A nanobody against a Vescimonas glycine reductase complex protein

The nanobody covered a patch of the glycine reductase complex protein from Vescimonas made up of one face of a helix, the loops beside it, the start of another helix and the edge of a strand. This surface mixed exposed hydrophobic side chains with arginines and acidic residues. All structures and binding outcomes described here were computed, and none was measured.

The target sequence, possibly a single domain of the protein: MYLIVTNNPMAAKEFAGQGEVRLYPEDTYREILVRARDLVYIGHRLCNHPLYGSLRPHETPYRTVVLSDRPQTPDEEECLIMSEAITRIDTFTPPDRAKMPQRILEDYQMIDCSLVRNTFAF

The starting design, a 112-residue nanobody: EVQLVESGGGLVQAGGSLRLSCVASGITISSNPMAWYRQPPGNERDWVATIEEDRPYEADSVKGRFTVSRDNAKNTLYLQMNSLEPEDTATYYCWDAYSRIWGQGTLVTVSS

The predicted pose of the binder on its target:
Amino acid sequence: MYLIVTNNPMAAKEFAGQGEVRLYPEDTYREILVRARDLVYIGHRLCNHPLYGSLRPHETPYRTVVLSDRPQTPDEEECLIMSEAITRIDTFTPPDRAKMPQRILEDYQMIDCSLVRNTFAF
Amino acid sequence: EVQLVESGGGLVQAGGSLRLSCVASGITISSNPMAWYRQPPGNERDWVATIEEDRPYEADSVKGRFTVSRDNAKNTLYLQMNSLEPEDTATYYCWDAYSRIWGQGTLVTVSS
């Protein structure tokens, strides 16, 4: 089972069967990464890359981070992945959800789900 | 200088109780993610309990017996350990996620 931290309500619904979902729909992308970082710092294992391997991770307002449901001894490499992800996102201007049509927001929600879905493949 | 200092360990009979303290200095811990870990003799360090966003949670092996809590006025993290078993014998360590430091540890020995 997993611990899933997301601002994407579509991801919260789709992945509810995979473990505990912590949905923060009012959080920015960055706030989700900070929450996930703190959990990795306490020892949760990072199960997907926090930026999905994207060259332009700031273009979507949504982020879903998948973690182990139990801490282990904190992993310095995974801690670094999280801190560097936040440093990288801070070089960009975040998207303004208030200026996006609802259909575009729903498309980004759907894309976010598709990028995360492979985390749960056997 | 940031330090975490654990205390409250000792020798106790099975079924007994102890309360461990982790006093932080050089930082304020009031909202930090923090955890207790333990290292049994000759074994790896294992997770025991975490407090995060004021949400405590415990490893299955200690659930119902151990409770993690925090007193912000004293800048101190606690571990209340009840119904102690010989398998709980270990050095107990405090971990602060933001400073990423361990305390020195406090030894708990549970005799049968």

Residues are numbered sequentially along each chain, with no antibody numbering scheme. In the starting model, the binder's P33, A35, T50 and A97 gathered around the target's I42, while its Y37, W95 and W102 lay against the target's P74. Salt bridges joined the binder's E52, E53, D60 and R100 to the target's R22, R35, R70 and E76, respectively. Each trial mutated the incumbent, meaning the best design so far, and was compared with it.

Trial 1 combined P to Y at position 33, in CDR1, with Y to M at position 98, in CDR3, and ranked worse. The new Y33 kept proline's contacts with the target's D38 and I42 and also reached L39. Methionine, however, made no consistent contact, whereas Y98 had rested against D38 and hydrogen-bonded to it. The binder's Y57 also moved from the target's H44 and P71 toward E20 and R22. Losing the bond to D38 was a plausible cost, but the two mutations could not be judged separately. Neither was kept.

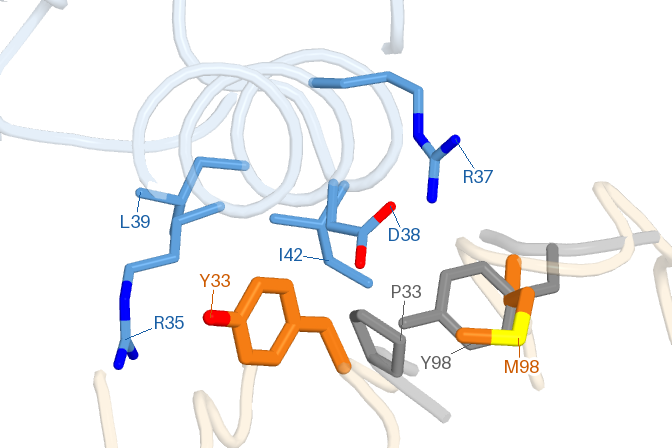
P to Y at position 33 and Y to M at position 98, with old side chains in gray, new ones in orange and target residues, including D38, L39 and I42, in blue. These views use one predicted model apiece and draw its polar contacts as dashes; a bond that most other predictions lack is treated as absent in the text.

Trial 2 changed E to Y at position 52, in CDR2, and predicted affinity was higher. Glutamate had formed a salt bridge with the target's R22 while lying against L39. Tyrosine gave up the salt bridge and kept the contact with L39. Nearby, the binder's R55 came away from R22, and its Y57 from H44. An aromatic ring was probably a better neighbor for leucine than a carboxylate, which is costly to shield from water. This variant became the incumbent.

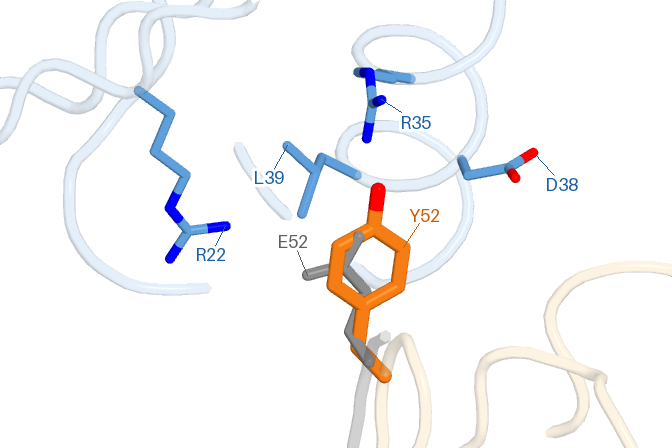
E to Y at position 52, with the target's R22, R35, D38 and L39.

In trial 3, R to I at position 55 left predicted affinity about the same. This CDR2 arginine had started out near the like-charged R22 of the target, but in the incumbent it had no stable contact, and isoleucine found none either. With neither side chain engaged, swapping a charge for a hydrophobic group apparently mattered little. The incumbent stayed.

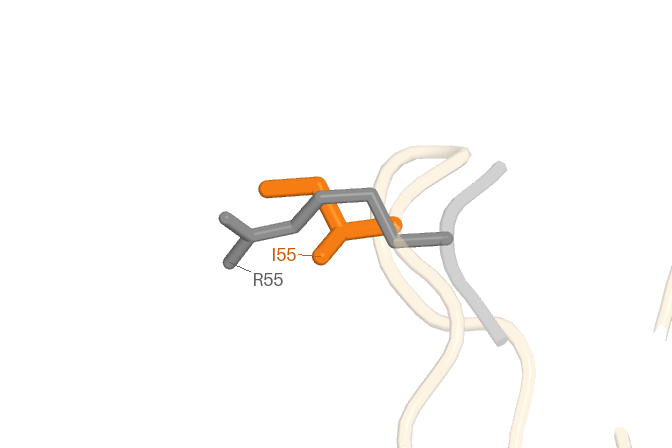
R to I at position 55, with no target residue near enough to be drawn.

Trial 4 paired P to G at position 33 with Y to R at position 98 and ranked far worse. Both original side chains had touched the target's D38, with Y98 supplying a hydrogen bond. The variant could not be placed reliably on the target, so its new contacts were unknown. Either mutation could have been responsible, and both were dropped.

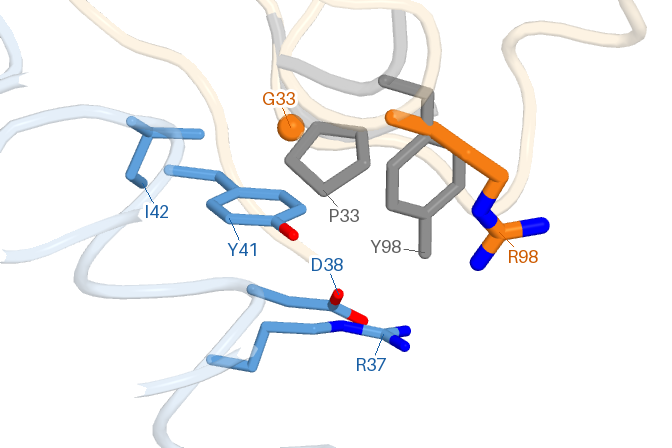
P to G at position 33 and Y to R at position 98, near the target's R37, D38, Y41 and I42.

Trial 5 made P to G at position 33 alone, which was predicted to impair binding severely. Again no dependable complex emerged. Proline offers a small nonpolar ring and restrains the backbone, whereas glycine has no side chain and is very flexible. The mutation therefore probably removed the packing against the target's D38 and loosened CDR1 as well. It was enough to account for the previous result, though it did not clear arginine at position 98. P33 was retained.

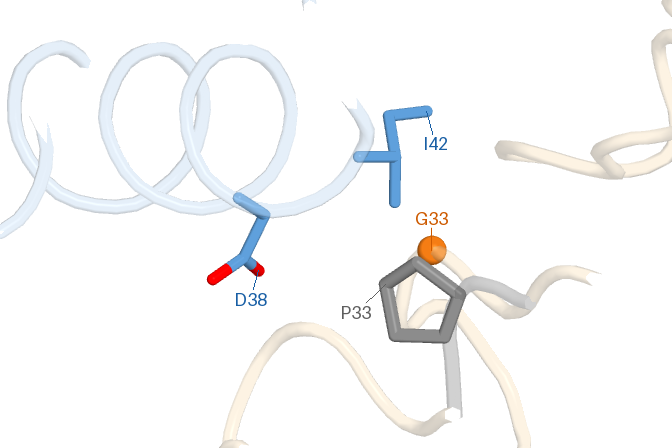
P to G at position 33, beside the target's D38 and I42.

Trial 6 joined R to I at position 55 with A to G at position 97, in CDR3, and ranked about level with the incumbent. Position 55 remained out of contact. The methyl group of A97 had sat against the target's Y41 and I42, which glycine only grazed, but the binder's Y98 now leaned on Y41. That new contact may have offset the lost methyl. The pair was not carried forward.

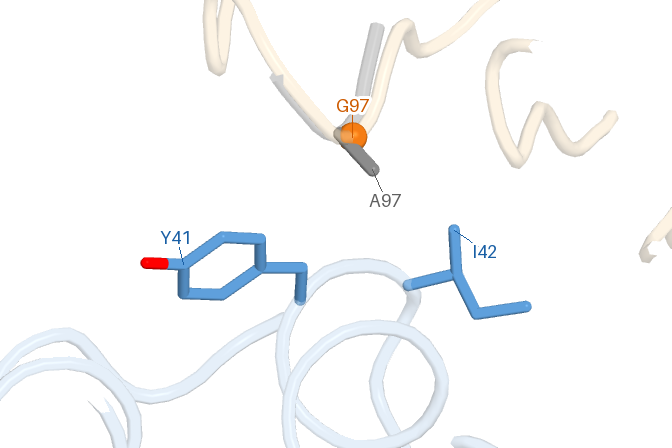
A to G at position 97, next to the target's Y41 and I42.

With A to M at position 97 and Y to N at position 98, trial 7 had much lower predicted affinity. No trustworthy binding mode was found. Methionine may have been too long for the space that alanine occupied against the target's Y41 and I42, and asparagine may have been too short to replace tyrosine at D38. Neither mutation was tested alone, so the cause stayed open, and the incumbent was unchanged.

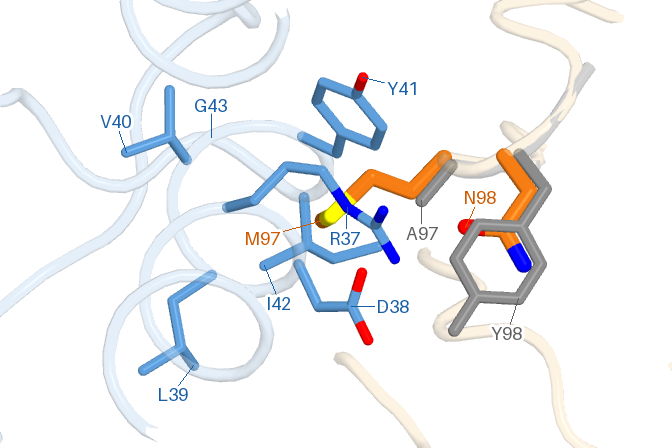
A to M at position 97 and Y to N at position 98, laid onto the incumbent's pose, with target residues including D38, Y41 and I42.

Trial 8 replaced R with L at position 100, in CDR3, and the design ranked worse. Arginine had made a salt bridge with the target's E76. Leucine lay against the target's Y41 instead, and this hydrophobic contact evidently did not make up for the lost reach and charge. R100 stayed in place.

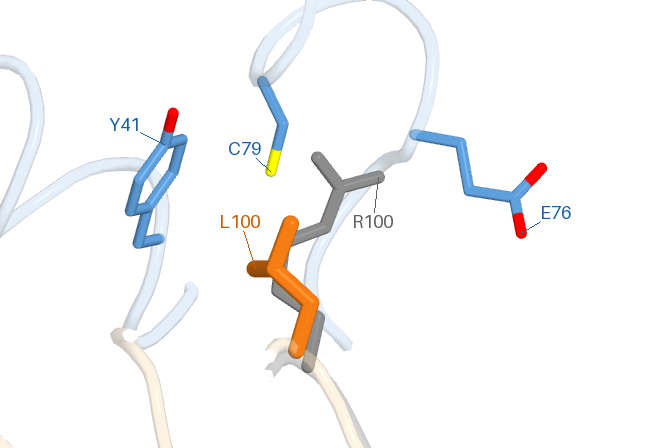
R to L at position 100, with the target's Y41, E76 and C79.

Trial 9 brought together E to Y at position 58, in CDR2, and A to G at position 97, and the pair was predicted to improve binding. Neither glutamate nor tyrosine at position 58 had a lasting contact with the target. As in trial 6, G97 scarcely met the target's Y41 and I42, while the binder's Y98 settled onto Y41. The binder's R100 gained contact with the target's C79, and its A35 lost contact with I42.

Glycine had brought no gain in trial 6, which suggested a role for Y58, alone or together with G97. That mutation was never isolated, however, and the contacts did not explain how it might help. Both mutations passed into the new incumbent.

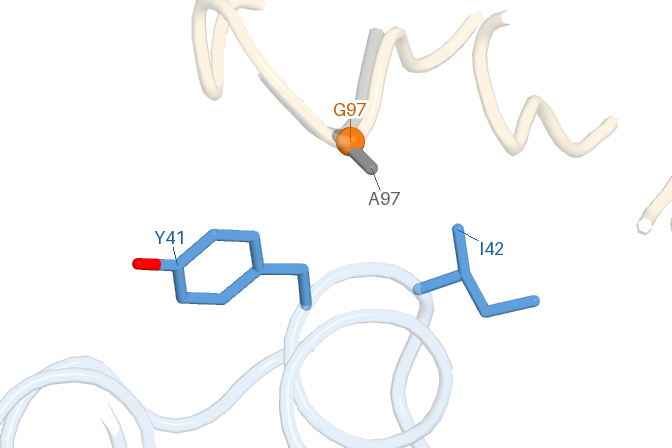
A to G at position 97, with the target's Y41 and I42.

Trial 10 tried P to G at position 33 on this new background, and predicted affinity fell sharply. Proline here touched both D38 and I42 of the target, and without it the model again gave no reliable placement. The mutations at positions 58 and 97 had apparently not eased the need for proline's packing or rigidity, so it was kept.

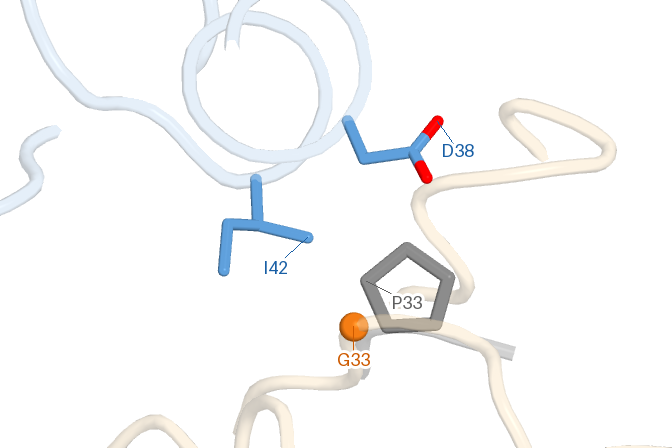
P to G at position 33 in the updated incumbent, near the target's D38 and I42.

Trial 11 introduced Y to R at position 98 by itself and ranked far worse. Tyrosine had hydrogen-bonded to the target's D38 and lain against both D38 and Y41. Arginine did form a salt bridge with D38, but it lost that packing and put its positive charge close to the target's R37. An acidic partner was not enough, probably because the site also called for a ring and had a like charge next door. The mutation was discarded.

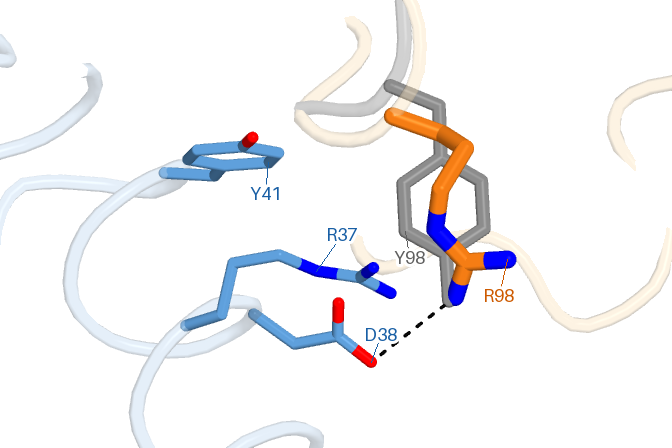
Y to R at position 98, with the target's R37, D38 and Y41.

In trial 12, Y to R at position 98 together with R to M at position 100 was predicted to impair binding greatly. R98 again paired with the target's D38 while sitting near R37. In this incumbent, R100 lay along the target's Y41 and C79, with the salt bridge to E76 no longer evident, and methionine preserved both contacts. Since R98 alone had caused a large drop, little could be concluded about M100 except that it did not rescue the design. Neither was adopted.

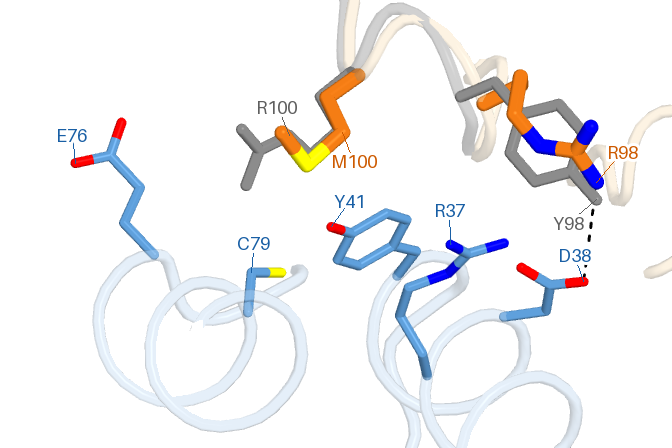
Y to R at position 98 and R to M at position 100, with the target's R37, D38, Y41, E76 and C79.

Trial 13 changed Y to W at position 52 and gave much lower predicted affinity. In the incumbent, Y52 nestled against the target's D38, L39 and I42 and hydrogen-bonded to the backbone of R35. The tryptophan variant had no credible docked arrangement. Its wider ring system may not have fitted, and it lacks tyrosine's hydroxyl, so aromatic character alone seemed insufficient. Y52 remained.

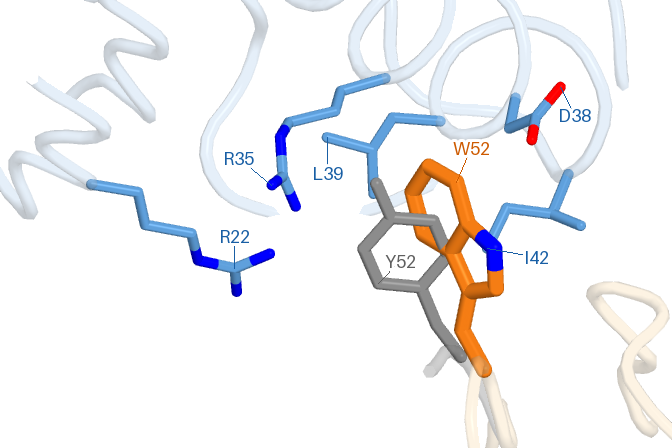
Y to W at position 52, laid onto the incumbent's pose, with target residues including R35, D38, L39 and I42.

Y to D at position 98, the mutation in trial 14, ranked far worse. The complex was too uncertain for new contacts to be read. Aspartate would have removed the ring that met the target's Y41 and brought a negative charge toward D38, where tyrosine had formed a hydrogen bond. With both charges faring badly here, a neutral aromatic side chain looked the best match, and Y98 was kept.

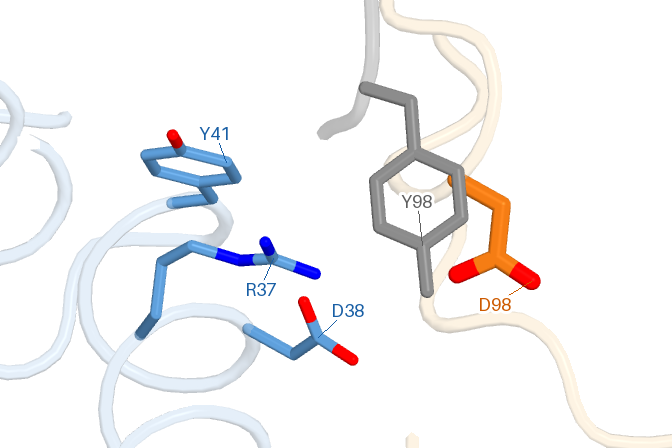
Y to D at position 98, near the target's R37, D38 and Y41.

Trial 15 substituted T for R at position 100, and predicted affinity dropped steeply. The model did not settle on a convincing complex. Threonine is short and branched, and probably could not span the target's Y41 and C79 as arginine had. Together with the leucine result, this suggested that length mattered here, perhaps along with positive charge near E76. The incumbent stood.

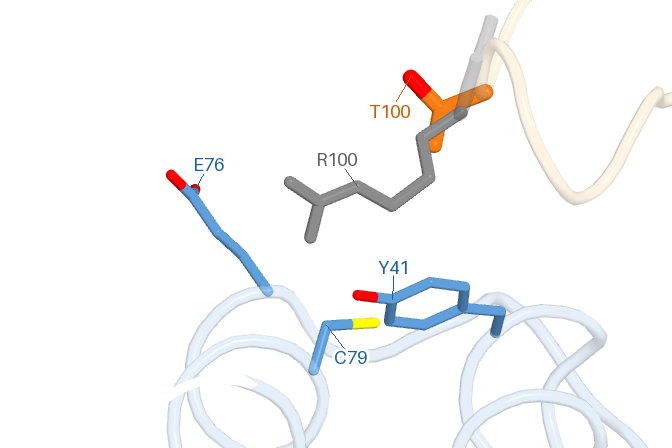
R to T at position 100, with the target's Y41, E76 and C79.

Trial 16 changed M to Y at position 34, in CDR1, and ranked far worse. Methionine had only brushed the target's I42, so lost contacts did not explain why the variant had no reliable placement. This residue usually points into a nanobody's core, where a bulky ring could have distorted the loop carrying P33. The mutation was not kept.

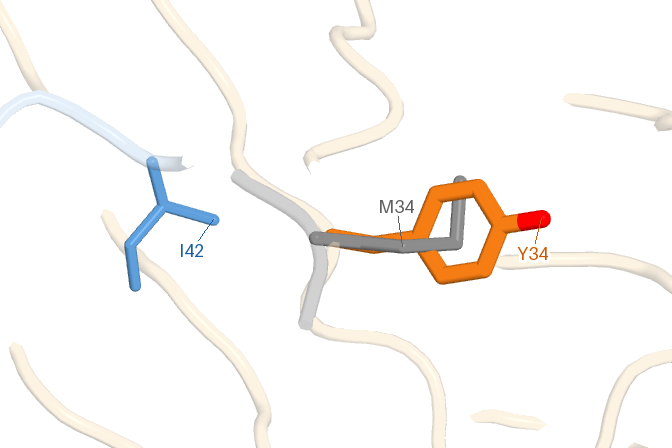
M to Y at position 34, laid onto the incumbent's pose, with the target's I42.

Trial 17 made P to N at position 33, which was predicted to impair binding heavily. As with glycine, the bound arrangement was left uncertain. Asparagine would have freed the backbone and set a polar amide where proline's ring had met the target's D38 and I42. Simply having a side chain here was evidently not enough, and P33 stayed.

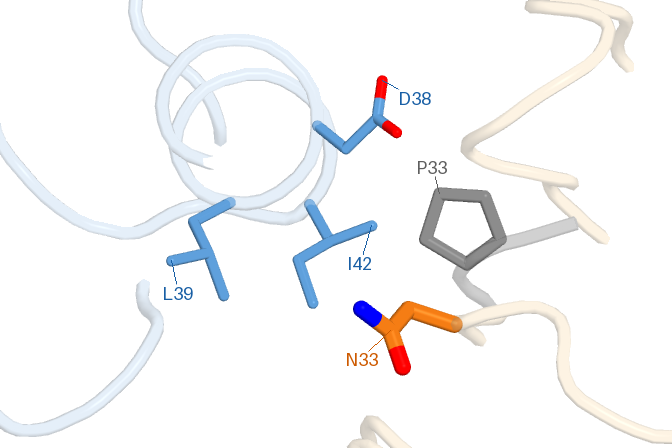
P to N at position 33, with the target's D38, L39 and I42.

The best design overall was the one from trial 9, carrying E to Y at position 52, E to Y at position 58 and A to G at position 97. It ranked far better than the starting design, and its interface was modelled with confidence.

The final sequence: EVQLVESGGGLVQAGGSLRLSCVASGITISSNPMAWYRQPPGNERDWVATIYEDRPYYADSVKGRFTVSRDNAKNTLYLQMNSLEPEDTATYYCWDGYSRIWGQGTLVTVSS

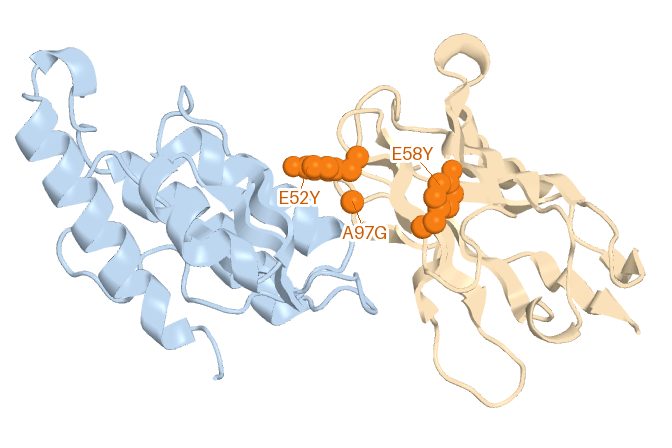
The whole final complex, with the target in pale blue, the binder in pale orange and the side chains that differ from the start as orange spheres.

The predictions favored a binder that closely covered the target's D38, L39, Y41 and I42. On the binder, this meant a compact, rigid proline at position 33, a tyrosine at 52 against L39 and the backbone of R35, and a tyrosine at 98 that bonded to D38 while resting on Y41. Position 100 did best with a long arginine along Y41 and C79. Position 97 accepted alanine or glycine, with glycine favored in combination with Y58, and position 55 tolerated either arginine or isoleucine.

The rest of the modelled interface was never mutated, so its importance was untested. The binder's Y37 and W95 hydrogen-bonded to the target's backbone, its W47 and W102 covered the target's P71 and P74, its T50 and Y57 touched I42 and R22, and its E53 and D60 paired with R35 and R70.

The predictions argued against glycine or asparagine at binder position 33, tyrosine at 34, tryptophan at 52, either charge at 98, and leucine or threonine at 100. At both 52 and 98, they favored a well-fitted tyrosine over a charged side chain, even one that formed a salt bridge.